User: The target is a STAS domain-containing protein from Nocardioides, possibly just one domain of it.

Target sequence: MALVPFVCTYDEGMRTLTLSGDLDEVGAGRLRQQLAAAMVDRSGSLVLDLSAVGSLPSSAVGVIAAARADMRAHFNSLDLVATPGTVASAVLPRYGMSVHAADTRAADHA

Starting minibinder: SRFLSARSLEEAKEVYLLLLQAVVENPGNKDLAKEAIETLAEAYRRLAETNKEDAEEFFEFYLDVAIILYAEGALSEEEFESFLKAAEKEKEKN

Here is the predicted structure of the unmutated complex.
């Protein structure tokens, strides 16, 4: 019942994966592949922006947790970002995961 | 095991890395999942008794293992909810 296609866009310069649309089981698999691709050089931390995600099933949260754990194993981080009031900002805390507000990171990179 | 009774954040992280590798290499193993969660919970509890900031940092590592196991079906929803409730109770202890 996904009415909005899942899209993942990677900005290499900002090392940010921006997600939009509704995640289902197929989308969780695609997210896994996109995270793995962004992590291939293992030389830096990544940002995952979930502000535009319309649905976030447990399988997708598991993919995020596995990627975050892998980043930590290589002394990096996967930083989770979502605008307050969004699906991700409501769902991720139910798994105990913290998420940063979207505009906190902009000040550090200016 | 005394090796798995970590008392510092660095020791807890070493236990975490070992268990993470085991969990990733053995998907769906419920006995391993329960052993991993119990061991990490003990490491978290010991840190919480000595340094609350270190315990809070370690919880983020440990949480990812629990989420991975839940998403794989190695932890039931009831087991995962019990984990979150127990962790929240520990954070409320000052």

How does the binder sit?

Advisor: Every structure and binding outcome here comes from computation, not experiment. Binder helix 3 lies along a target helix: I67 packs against target V61, A65 and M97, I68 against A65 and A66, and D64 forms salt bridges with R68 and R72. Binder L63 covers the target's G96–M97 loop, while Y70, with F80 and L84 from helix 4, meets target Y95. On helix 1, L17 and L20 touch target A73 and A69.

User: Should I67V go into affinity maturation?

Advisor: No; it is predicted to weaken binding. The shorter side chain keeps target V61 and A65 but trades M97 for Y95, perhaps filling this hydrophobic patch less well.

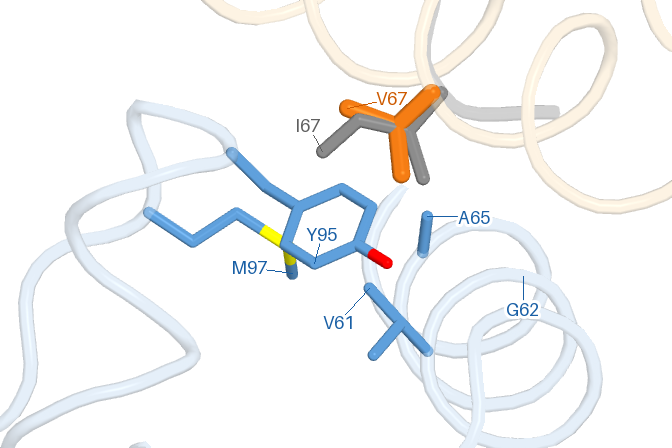
I67V beside target V61, A65, Y95 and M97, with the old side chain gray, the new one orange and target residues blue. Dashes in these pictures mark polar contacts in a single prediction; the text counts only contacts that most of the models share.

User: Is a candidate with F61D, I67A and I68F expected to keep, gain or lose binding?

Advisor: It is likely to lose a great deal. No reliable pose emerges. Binder F61's contact with target R72 and both isoleucines' packing are at stake, so no single mutation can be blamed.

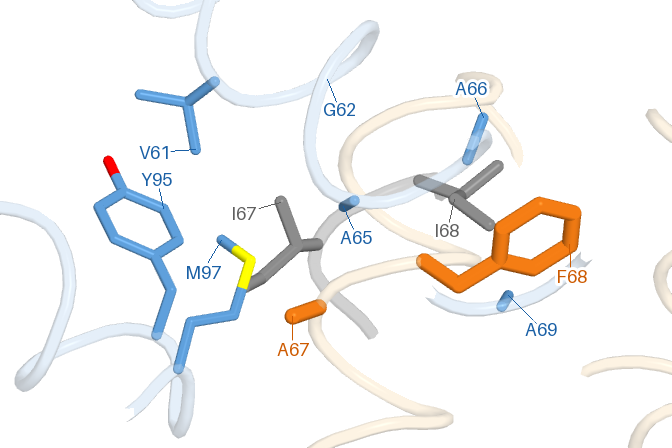
I67A and I68F near target V61, A65 and A66.

User: Predict how F61D, I67W and I68L affect complex formation.

Advisor: It is predicted to be strongly disfavoured, with no dependable placement. Tryptophan may be too bulky against target V61 and A65, though the other mutations could contribute.

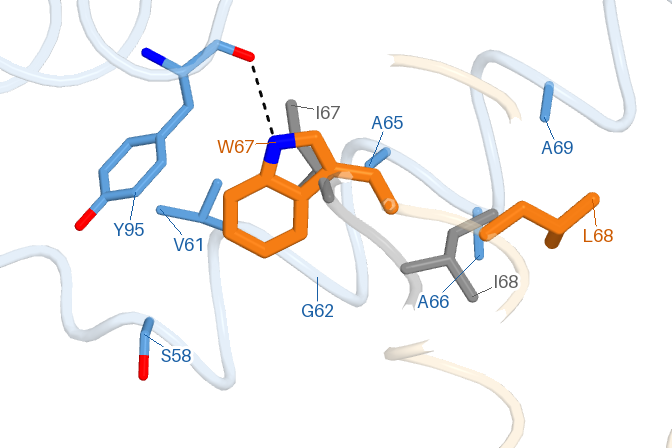
I67W and I68L near target V61, A65 and A66.

User: Should F61S, A71E and K91L go forward?

Advisor: No; predicted binding falls sharply, and the pose is uncertain. Binder K91 has no stable target contact, but A71 grazes target S58 and G62, where glutamate may not fit.

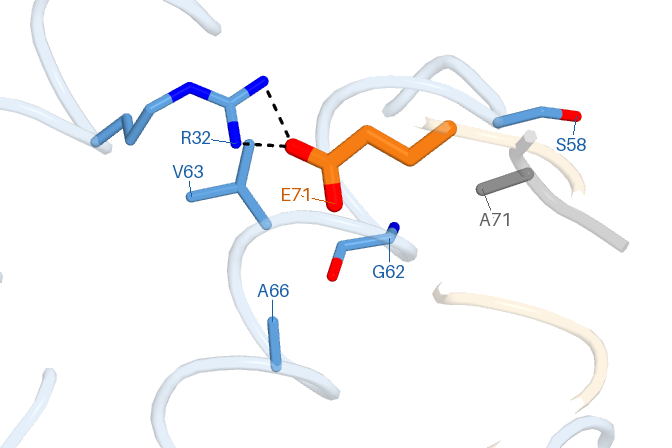
A71E near target S58, G62 and A66.

User: What is expected of V24K, F61S and A71G?

Advisor: A likely gain in binding, making this the parent sequence. Position 24, previously without a steady contact, now forms a salt bridge with target D70. Binder S61 only brushes target R72, and E60 loses its backbone hydrogen bond to that arginine. G71 sits lightly by target S58 and S59. The new charge pair and reduced bulk may both help, but their effects are not separated.

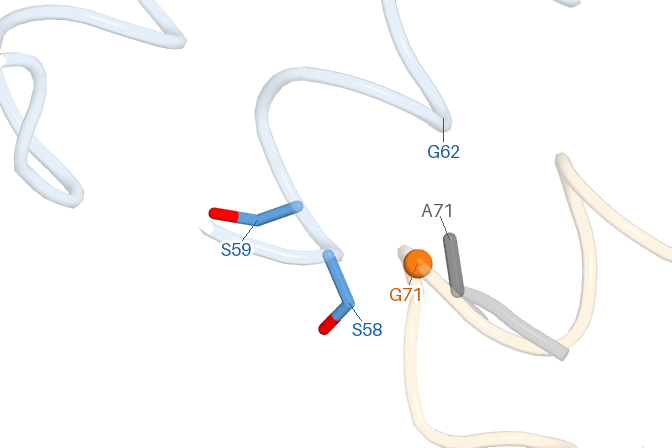
A71G beside target S58, S59 and G62.

User: Predict the effect of I68M.

Advisor: Complex formation is predicted to be favoured, so M68 joins the parent sequence. It keeps target A66 while releasing A65. Binder Y16 gains a hydrogen bond to the target A69 backbone, and E60 loses a salt bridge with target R72. Flexible methionine may let the helices settle together better.

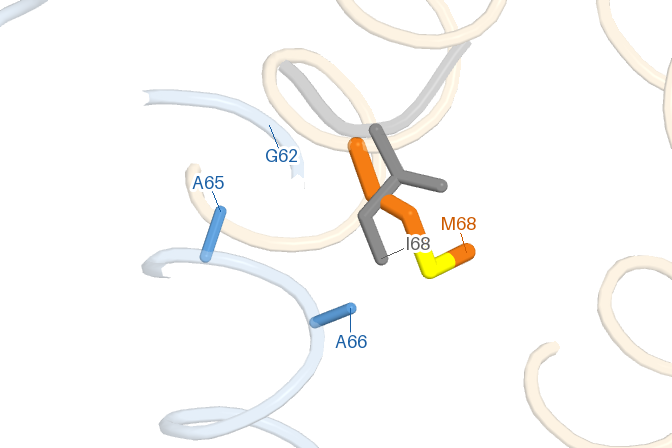
I68M beside target G62, A65 and A66.

User: Are D64S, Y70H and F80L worth including?

Advisor: No; computed binding is much poorer, with no trustworthy pose. Serine cannot replace D64's salt bridges to target R68 and R72, and both aromatic contacts with target Y95 are altered at once.

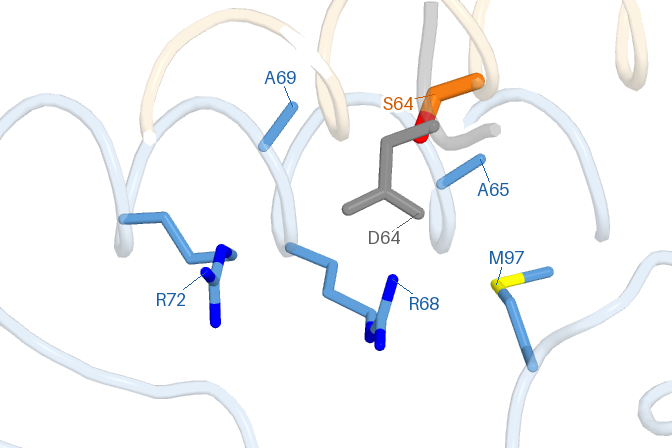
D64S near target A65, R68 and R72.

User: Would L84I keep, gain or lose binding?

Advisor: It is likely to lose some. On binder helix 4, leucine skims target R94 and Y95, isoleucine only Y95. Binder E60 also loses its salt bridge with target R68, suggesting a shift across the interface.

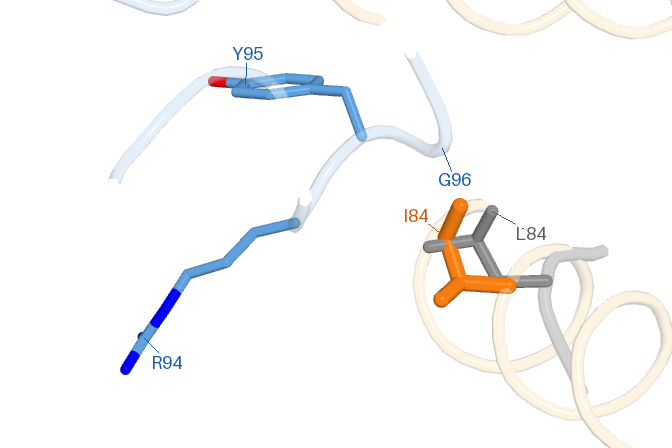
L84I beside target R94, Y95 and G96.

User: What does L63I do to complex formation?

Advisor: It is predicted to be heavily disfavoured. Leucine packs against target G96, whereas isoleucine only grazes Y95 and G96. Binder E60 switches from target R68 to R72, and L84 settles against target Y95. Branching near the backbone may spoil the fit to this loop.

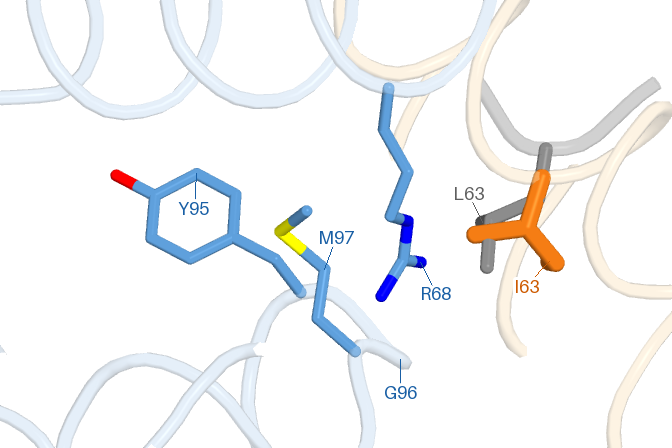
L63I beside target Y95, G96 and M97.

User: Should Y16L, I67H and F80W be taken up?

Advisor: No; they are predicted to undermine binding severely, leaving no credible pose. Leucine cannot make Y16's hydrogen bond to target A69, polar histidine enters a hydrophobic patch, and tryptophan may crowd target Y95.

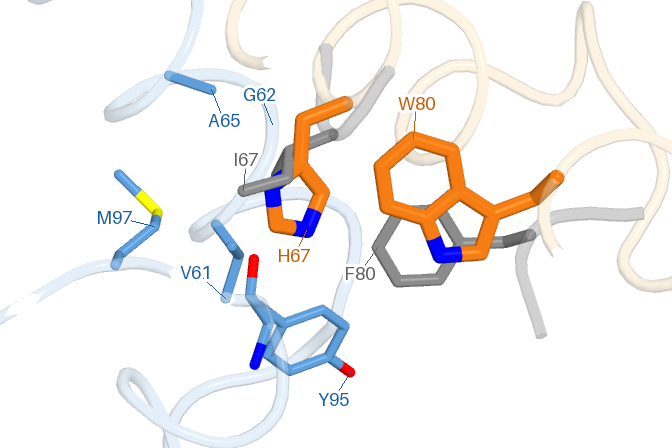
I67H and F80W near target V61, Y95 and M97.

User: How is E60Y expected to bind?

Advisor: Probably more weakly. This helix 3 position exchanges a salt bridge with target R68 for a backbone hydrogen bond to R72. Negative charge appears to suit these arginines better.

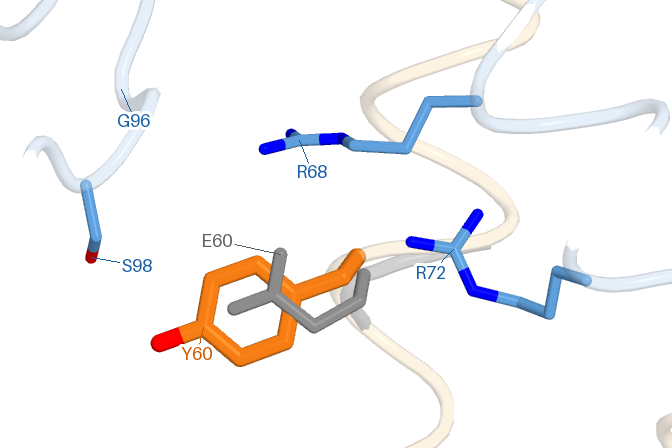
E60Y beside target R68 and R72.

User: Predict the outcome of Y16F, E35K and I67V.

Advisor: Complex formation is predicted to improve, and all three enter the parent sequence. F16 packs against target A69 in place of the hydrogen bond, and binder D64 now touches A69 too. V67 retains target V61, A65, Y95 and M97, while position 35, on helix 2, still has no steady contact. I67V alone scores against the starting design, yet here valine keeps M97, so context may matter, or the other mutations may supply the gain.

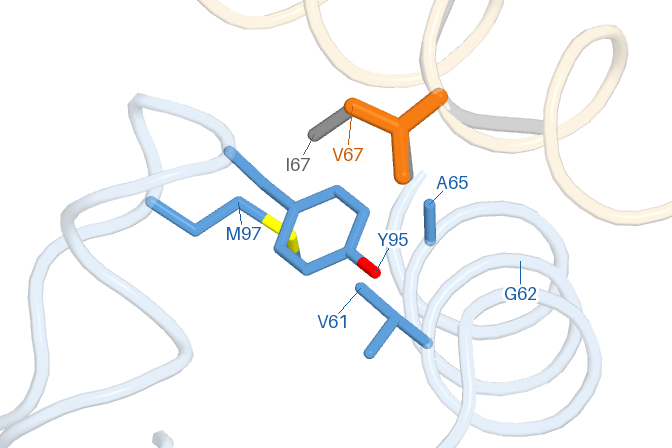
I67V beside target V61, A65, Y95 and M97.

User: Should E60Y, L63K and V67S advance?

Advisor: No; modelled binding drops steeply. Y60 gives up the salt bridge to target R68, and K63 merely brushes target G96. S67 hydrogen-bonds to the target Y95 backbone but loses V61 and A65. New helix 1 contacts, including binder K13 with target R72 and F75, apparently cannot compensate.

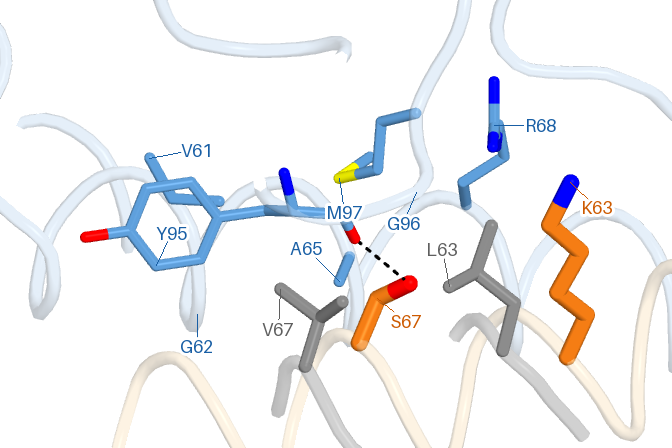
V67S and L63K near target V61, A65, G96 and M97.

User: Would M68I, G71H and L84R keep, gain or lose binding?

Advisor: A large loss is likely, with no convincing pose. The candidate gives up the methionine against target A66, puts a ring near target G62 and brings positive charge near target R94. Any could contribute.

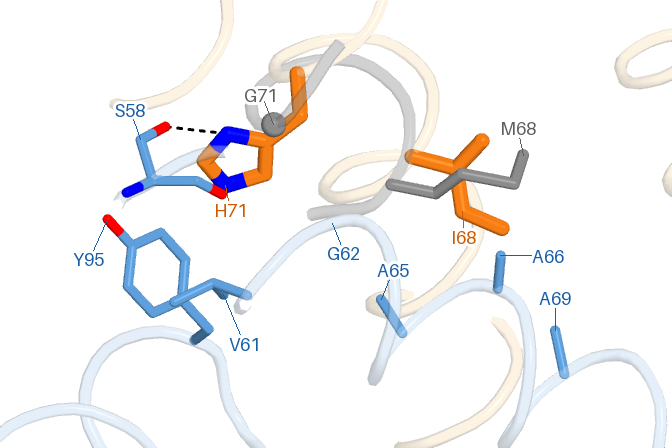
G71H and M68I near target S58, G62 and A66.

User: Predict the effect of L63Y.

Advisor: Complex formation is predicted to suffer greatly. Tyrosine packs against target Y95 and G96 but loses M97, and binder D64 leaves target A69. Despite added contacts from binder K13 and E60 to target R72, the ring seems a poor match for this loop.

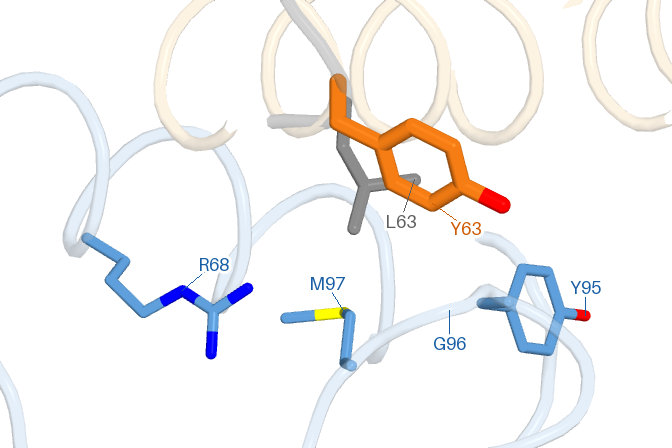
L63Y beside target Y95, G96 and M97.

User: Do L20K, M68F and G71D belong in affinity maturation?

Advisor: No; expected binding is far weaker, and the placement is unreliable. Charges replace binder L20, against target A69, and G71, near target G62, while a rigid ring replaces the methionine against target A66. Their individual costs are unknown.

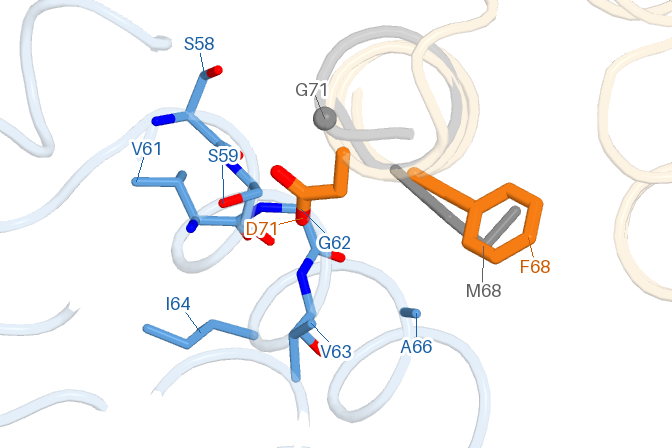
G71D and M68F, laid onto the earlier design's pose, near target S58, G62 and A66.

User: What is expected of G71F?

Advisor: A major loss of binding is likely, with no reliable pose. Glycine lies close to target S58, S59 and G62, apparently leaving no room for a ring. This fits the poor predictions for candidates carrying glutamate, histidine or aspartate there.

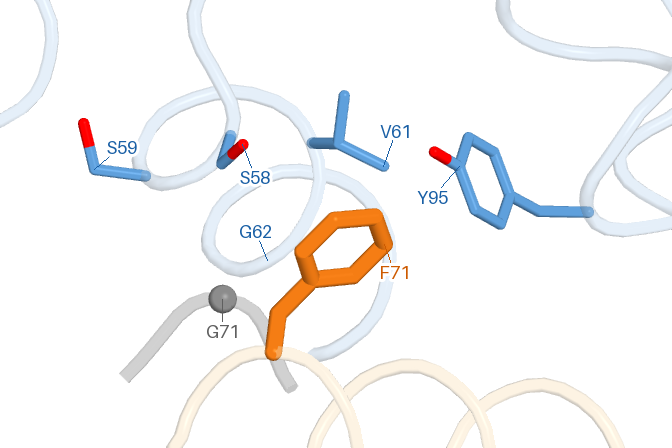
G71F near target S58, S59 and G62.

User: Predict the outcome of M68V.

Advisor: Complex formation is predicted to be strongly disfavoured, and the pose becomes uncertain. Valine may be too short and rigid to reproduce methionine's packing against target A66.

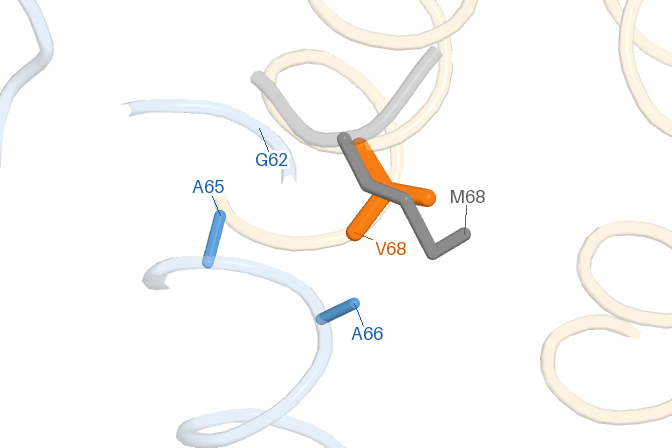
M68V beside target G62, A65 and A66.

User: Which design comes out best, and what does this target want?

Advisor: The best carries Y16F, V24K, E35K, F61S, I67V, I68M and A71G. It has a confidently modelled interface and far better predicted binding than the start.

Final sequence: SRFLSARSLEEAKEVFLLLLQAVKENPGNKDLAKKAIETLAEAYRRLAETNKEDAEEFFESYLDVAVMLYGEGALSEEEFESFLKAAEKEKEKN

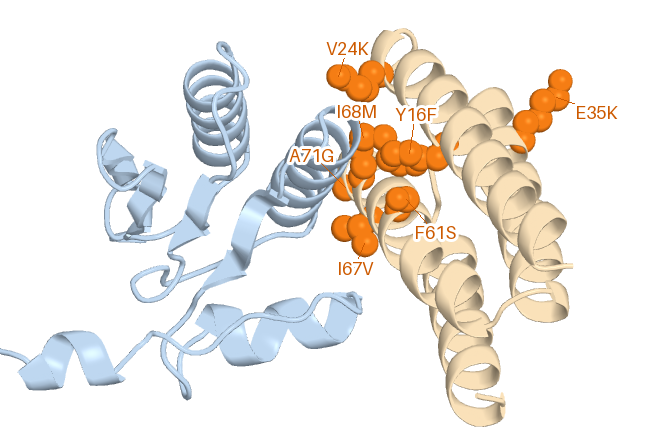
The final complex, with the target pale blue, the binder pale orange and side chains differing from the start as orange spheres.

The predictions favor a close hydrophobic fit along binder helix 3: leucine at 63 against target G96 and M97, valine or isoleucine at 67 among target V61, A65, Y95 and M97, methionine at 68 against target A66, and a tiny residue at 71, glycine in the best design.

Around this core, the favored design pairs binder E60 and D64 with the target's arginines and K24 with target D70. Binder F16, L17 and L20 cover target A69 and A73, while Y70 and F80 meet target Y95. Of these, only position 60 is varied alone, so the others are less certain.

The predictions argue against bulk at 71, valine at 68, isoleucine or tyrosine at 63, isoleucine at 84 and tyrosine at 60. Polar residues at 63 and 67 also look unpromising, though they appear only alongside other mutations.